User: The target is an endonuclease with this sequence: MPWMQFKPSPVPYVIQHKYKPDFKVSTLQPCGSTKNLLVEVKGYFQEASEASKYIWVREALPPDTELVFIFERPNTACHWLSKRKDGTKQSMAEWAERNGFRWFTLETFKESFPNE
The starting antibody Fv is: VH: EVKLHQSGAELVNPGASVKISCKAPGYSFSRAKMEWVKQRPGHGLEWIGEINNVRVYINYNEKFKDKATFTADTSSNTAYMQLSSLTSDDSAVYYCAKGILGYWGQGTTVTVSS VL: DIELTQSPSSMYASLGERVTITCKASQDIRDNVNWFQQKPGKSPKTLIYHDKNLYDGVPSRFSGSGSGQDYSLIISSLEFEDMGIYYCLQGASEELTFGGGTKLELK

In silico complex, binder last:
């Protein structure tokens, strides 16, 4: 039979995207852990696709690496989202909490990482 | 690629409960939220809700808040959804997913006998 | 709750045909729409996120368009493997909502 349909699972090959953080901090604590911290400083996301990008970047990170945010104004509304039933929009801080990211203000980051 | 593995098919009696498991790689499990979706035969997809395993954030679709209970076990990298007080309307395929529904489990068929 | 209405609920199309599936939201969702394909017996697969962004590995014949409350998934030239059910999803609110689905069948 000259026609043979090779039909593997249709999972296409995913091309790796590059990601460049604002800062990289290696956390070398006396307690023996070596962790890499990728830090994004944001006032807001320019568009919804940027928010989705950070979720997928996190999924692709090595086990010893974490992506965190520093929000200039954590209560800034996520302008790409719709209003909730109470008339408010999800804030940048609320977005981070919902999606499982650690976030800081510059002040709280300095308190958490005083040698930086 | 993230691979999610769900527990096998369940045949259960009305009024009973069932607990569906969803296992993820350890690094993925602890970093991202898990989402749950229902699909009844001949019906579309319904979002049941989400759980953030690290921060214990849980958000249920209002329709399912009295039906579904999400839990997670970080020692086994396994999320669970328990369905209670089962009726025939609960017969469906249930999926777990991660990454804004970007990675899906294989599905778990629950059949509630009459 | 934000409701999504997909149209049509089912359709027949020929190979090579341009196919358009629509998704109408009950309020402005600001391009927060994803599109999924589900083949029989399989888990859903992401095609498009945030209205116009093609998910990695998805053929370029798929595209999204729209704004506000009105969105479309477009298949520029239908192929045999494109048969299945297509769903839109809104991510603009904290409770995600799927459209009712569109079954695409080959003539």
């Amino acid at each position: 039979m000259p026609w043979m349909q090779f039909k593997p699972s249709p999972v296409p090959y995913v091309i790796q995207h590059k990601y460049k953080p604002d800062f990289k901090v290696s956390t070398l604590q006396p307690c023996g852990s070596t962790k890499n911290l990728l830090v994004e400083v944001k006032g807001y996301f320019q568009e919804a696709s940027e928010a989705s990008k950070y979720i997928w970047v996190r999924e692709a990170l090595p086990p010893d690496t974490e992506l965190v945010f520093i929000f200039e104004r954590p209560n800034t509304a996520c302008h790409w989202l719709s209003k909730r039933k109470d008339g408010t929009k999800q804030s940048m801080a609320e977005w981070a909490e919902r999606n499982g990211f650690r976030w800081f203000t510059l002040e709280t980051f300095k308190e958490s990482f005083p040698n930086e | 690629e993230v691979k999610l593995h769900q527990s096998g098919a369940e045949l259960v009696n009305p009024g009973a409960s069932v607990k569906i498991s969803c296992k993820a790689p350890g690094y993925s499990f602890s970093r991202a939220k898990m989402e749950w979706v229902k699909q009844r035969p001949g019906h579309g997809l319904e979002w049941i809700g989400e759980i953030n395993n690290v921060r214990v954030y849980i958000n249920y679709n209002e329709k399912f808040k009295d039906k579904a209970t999400f839990t997670a076990d970080t020692s086994s990298n396994t999320a669970y959804m328990q369905l209670s007080s089962l009726t025939s309307d609960d017969s469906a395929v249930y999926y777990c997913a991660k990454g804004i529904l970007g990675y899906w489990g294989q599905g778990t068929t629950v059949t509630v006998s009459s | 709750d934000i409701e999504l209405t997909q149209s049509p609920s089912s359709m027949y199309a020929s190979l090579g045909e341009r196919v358009t599936i629509t998704c109408k939201a009950s309020q402005d969702i600001r391009d927060n729409v994803n599109w999924f394909q589900q083949k029989p017996g399989k888990s859903p697969k992401t095609l498009i996120y945030h209205d116009k962004n093609l998910y990695d590995g998805v053929p370029s014949r798929f595209s999204g368009s729209g704004s506000g409350q009105d969105y479309s998934l477009i298949i520029s030239s239908l192929e045999f493997e494109d048969m299945g059910i297509y769903y839109c999803l809104q991510g603009a609110s904290e409770e995600l909502t799927f459209g009712g689905g569109t079954k695409l069948e080959l003539k």
Where does it sit?

Model: It covers the target's helical stretches A48–E59 and E97–N99 and the H79–R84 loop. Numbering runs sequentially along each chain: H: marks the heavy chain, L: the light chain, and target residues have no prefix. All structures and outcomes here are computed predictions that have not been checked by measurement.

User: How would you categorise H:Y57E?

Model: As strongly affinity-reducing, by prediction. In CDR-H2, H:Y57 lies against R98, and with glutamate the antibody has no reliable placement. Losing the ring and bringing a negative charge near E97 may both hurt.

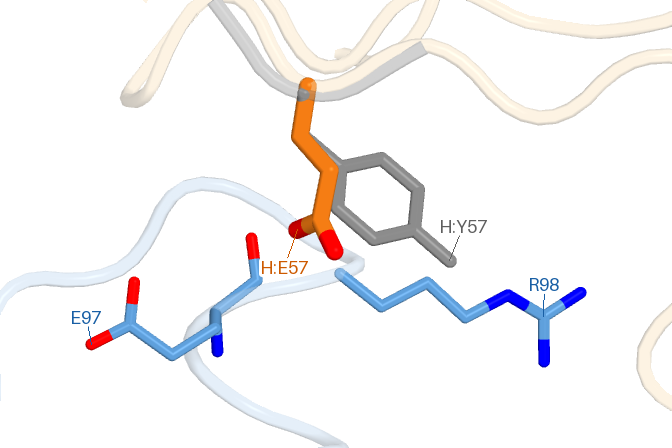
H:Y57E overlaid on the earlier pose near E97 and R98, with the old side chain gray, the new one orange and target residues blue. Each close-up shows one of several predicted models, with close polar atoms joined by dashes; some don't hold up in repeat predictions, and the text doesn't count them.

User: Do H:E50R, L:I29F and L:D56N together improve or spoil binding?

Model: They are predicted to spoil it badly, leaving the binding mode uncertain. Originally H:E50 forms a salt bridge with R98, L:I29 grazes W80 and S82, and L:D56 hydrogen-bonds to H17. An arginine facing R98 could repel it, but no mutation is tested separately.

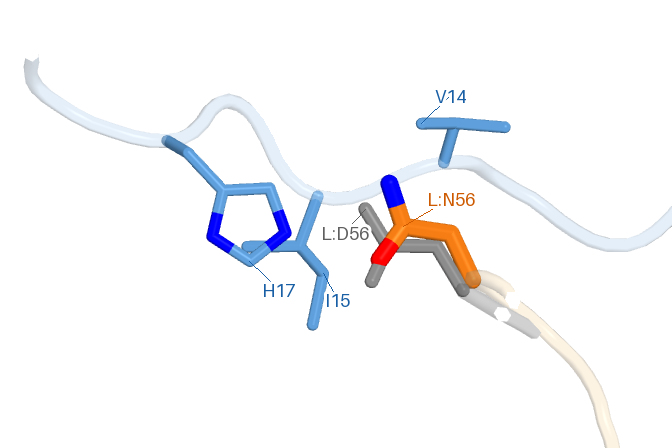
L:D56N overlaid on the earlier pose near V14, I15 and H17.

User: Rate H:I100K.

Model: Very harmful, the prediction says. H:I100 in CDR-H3 rests on S52 and I55, whereas the lysine design finds no convincing position. Burying a charge against this partly hydrophobic helix face is probably costly.

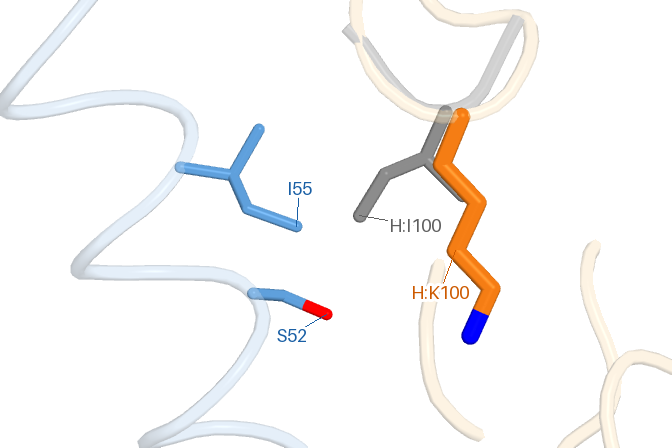
H:I100K overlaid on the earlier pose beside S52 and I55.

User: If we swap in H:S28N, does the antibody hold on differently?

Model: Yes, it is expected to hold on better, and this becomes the current lead. The CDR-H1 serine hydrogen-bonds to E59, while asparagine has no consistent partner. Elsewhere, H:N52 gains a hydrogen bond to the R98 backbone and H:R55 loses its salt bridge with E97. These changes do not clearly explain the gain.

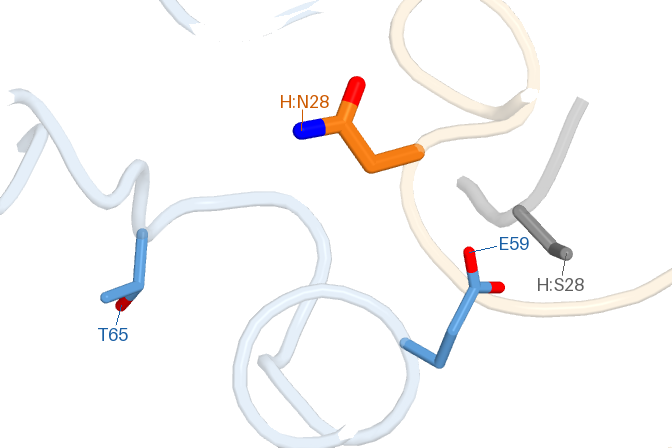
H:S28N with E59 and T65.

User: Which way do H:G99A and L:A92S push binding?

Model: Upward in the prediction, so both join the current lead. H:A99 keeps glycine's backbone hydrogen bond to W56, and its methyl group meets E59. In CDR-L3, L:S92 keeps the backbone pairing with S82 and adds hydrogen bonds to that residue's backbone and side chain. Both small additions seem to suit their surroundings, though their shares are unknown.

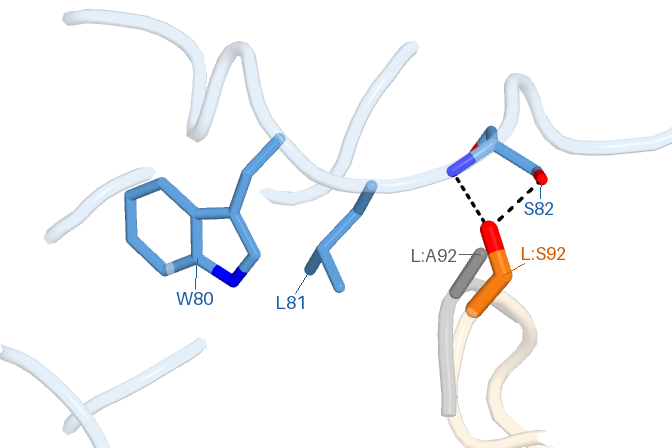
L:A92S beside W80, L81 and S82.

User: Categorise the combination of H:R55P, L:Q27L and L:E94R.

Model: Predicted to be sharply affinity-reducing, with no dependable arrangement on the target. In the current lead, H:R55 leans on E97 and L:Q27 brushes S82, while L:E94 pairs with R84 and hydrogen-bonds to Q90 and R98. Reversing that charge among arginines is a plausible cause, though proline might also distort CDR-H2.

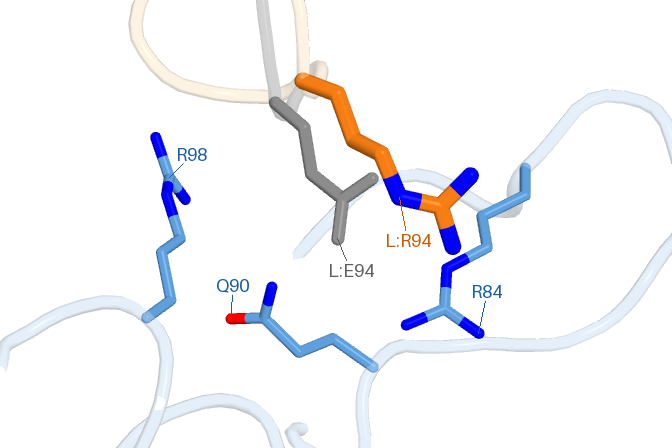
L:E94R overlaid on the earlier pose near R84, Q90 and R98.

User: Do H:R31N, H:R55Y and L:S92L help or hurt?

Model: They hurt greatly in the model, which cannot place this design with confidence. In the current lead, H:R31 has a salt bridge with E66 and a backbone hydrogen bond to R58, H:R55 touches E97, and L:S92 bonds to S82. Asparagine lacks the charge and leucine the hydroxyl, but the blame cannot be divided.

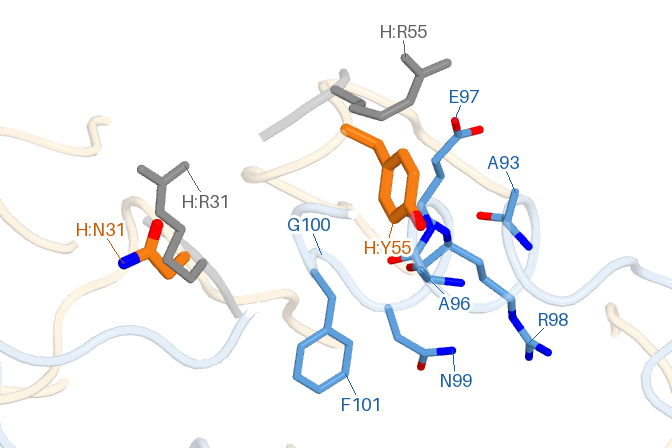
H:R31N and H:R55Y overlaid on the earlier pose near E97, R98, N99 and G100.

User: How does H:I100L rate?

Model: Neutral, by prediction, so the current lead stays. Leucine covers S52 and I55 as isoleucine does. Considering the lysine result, nonpolar character seems to matter more than branching.

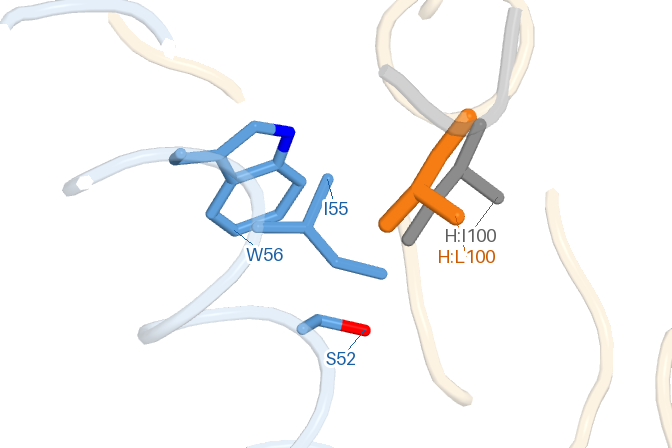
H:I100L with S52, I55 and W56.

User: Does the grip change with L:R30T, L:N53A and L:S93K?

Model: Yes, it is predicted to loosen. L:T30 removes a positive charge near K89, sits against W80 and hydrogen-bonds to its backbone. Position L:53 has no lasting contact either way. L:S93 skims R98, whereas lysine reaches S82 and the K83 backbone. Although H:R31 gains a bond to the T65 backbone, it loses its E66 salt bridge, and the hydrogen bonds from H:A99 to W56 and L:N32 to W80 disappear. Those losses may outweigh the gains.

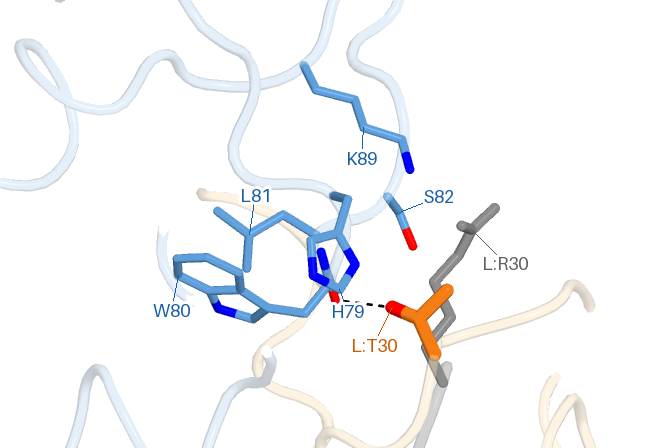
L:R30T near W80 and K89.

User: In which direction do H:A32S, H:N52V and L:G91T move binding?

Model: Upward, as computed, and all three enter the current lead. H:V52 stays against G100 but gives up asparagine's hydrogen bonds to the E97 and R98 backbones. H:S32 only skims E59, where alanine also skims R58, and L:T91 brushes L81 as glycine does. H:R31, H:R55 and H:A99 lose some packing, so the contacts leave this improvement unexplained.

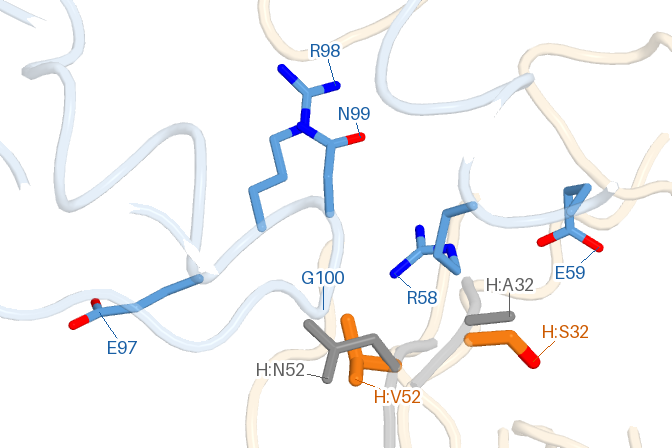
H:N52V and H:A32S with R58, E59, E97, R98 and G100.

User: What category does H:Y27W fall into?

Model: Affinity-neutral in the prediction, so it is not kept. Either ring lies against P63, and H:R31 regains contact with E66. The proline seems to accept both aromatics without rewarding the larger one.

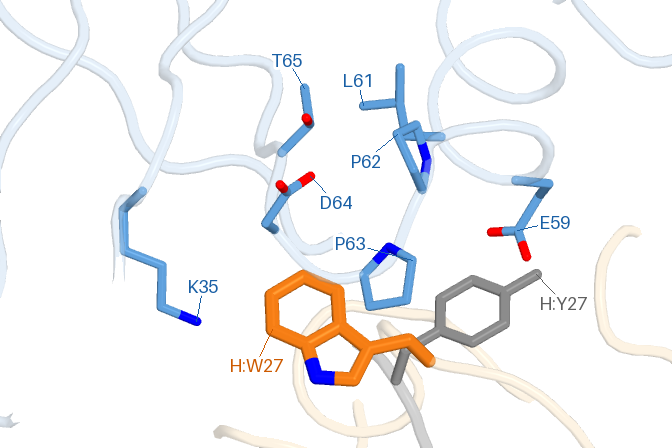
H:Y27W beside P62, P63 and D64.

User: Do H:A99W, L:H50E and L:S92H improve or spoil binding?

Model: They are expected to spoil it. H:W99 loses alanine's backbone hydrogen bond to W56. L:E50 still touches A48 and bonds to S52, but drops histidine's S49 contact and bond to the A48 backbone. L:H92 trades the serine hydroxyl's bonds for packing on L81 and S82 and a bond to the W80 backbone. The salt bridge from H:K98 to E59 also breaks, perhaps because tryptophan crowds CDR-H3.

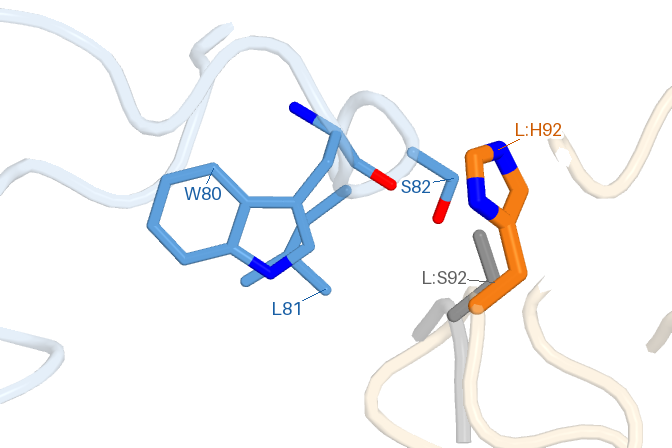
L:S92H with W80, L81 and S82.

User: Rate H:Y57R.

Model: Most likely neutral in modelled binding, leaving the current lead unchanged. Arginine exchanges tyrosine's packing on R98 for packing and a salt bridge with E97. That apparently even trade fits the idea that glutamate suffers here from being near E97.

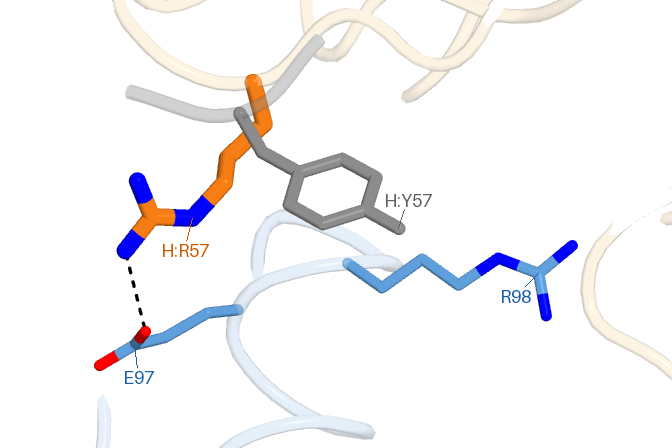
H:Y57R with E97 and R98.

User: With H:L101F swapped in, is the hold any different?

Model: Yes, it is predicted to be firmer, making this the current lead. Neither side chain steadily touches the target. However, H:A99 now meets E59, H:I100 reaches W56, and L:E94 packs against R84 while losing its backbone bond to R98. Phenylalanine may help indirectly by supporting CDR-H3.

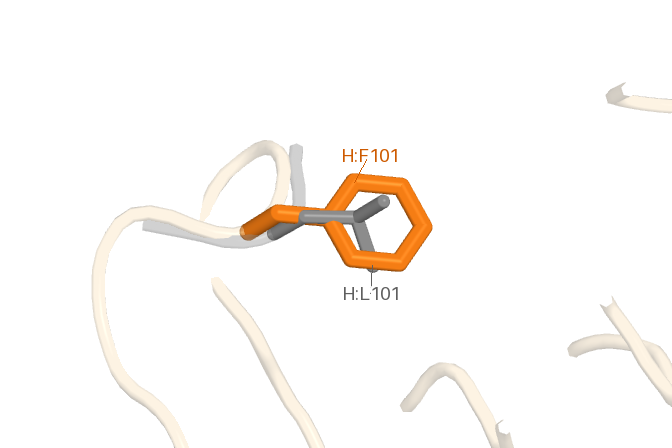
Close-up of H:L101F, with no target residue near enough to draw.

User: Where do H:I100L, L:N53D and L:L96Y push binding?

Model: Predicted binding stays about level, so none is kept. H:L100 preserves the contacts with S52, I55 and W56, and L:D53 grazes S49 as asparagine does. L:Y96 packs against R98 and hydrogen-bonds to it, where leucine has no regular contact. Extra contacts alone need not raise a prediction.

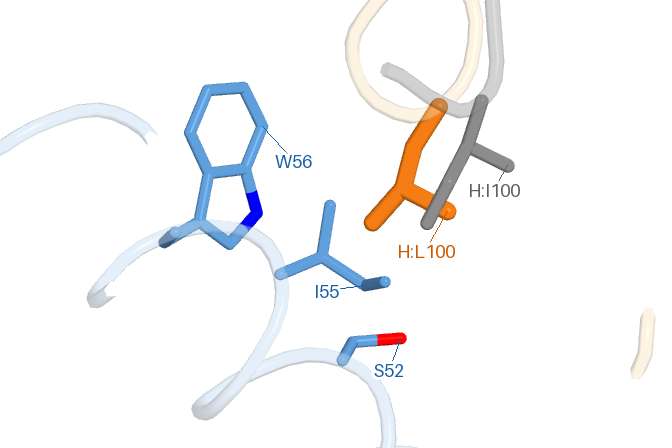
H:I100L beside S52, I55 and W56.

User: Which design is best overall?

Model: The one carrying H:S28N, H:A32S, H:N52V, H:G99A, H:L101F, L:G91T and L:A92S. It is predicted to bind far better than the start, with moderate confidence in its interface.
Its sequence is: VH: EVKLHQSGAELVNPGASVKISCKAPGYNFSRSKMEWVKQRPGHGLEWIGEIVNVRVYINYNEKFKDKATFTADTSSNTAYMQLSSLTSDDSAVYYCAKAIFGYWGQGTTVTVSS VL: DIELTQSPSSMYASLGERVTITCKASQDIRDNVNWFQQKPGKSPKTLIYHDKNLYDGVPSRFSGSGSGQDYSLIISSLEFEDMGIYYCLQTSSEELTFGGGTKLELK

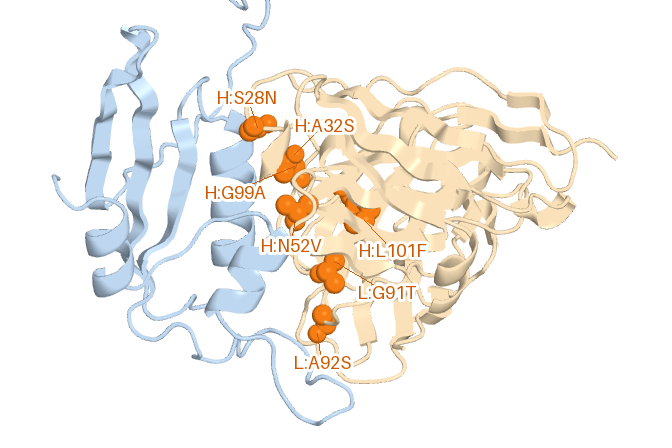
The final complex, with the target pale blue, the antibody pale orange and side chains that differ from the start as orange spheres.

User: What does this target want from a binder?

Model: The predictions favor isoleucine or leucine at H:100 against S52, I55 and W56, with phenylalanine next door at H:101. They favor an aromatic at H:27 on P63, asparagine at H:28 near R58, and tyrosine or arginine at H:57 facing R98 or E97. Combined mutations suggest, less directly, alanine at H:99 and serine at L:92 for bonding to S82. The best design also pairs H:K98 with E59 and L:E94 with R84 and R98, and holds the W80 backbone through L:N32.

The clearest things to avoid are lysine at H:100 and glutamate at H:57. Charge reversals at H:50 and L:94, and bulky residues at H:99 and L:92, are also suspect, though each appears only alongside other mutations.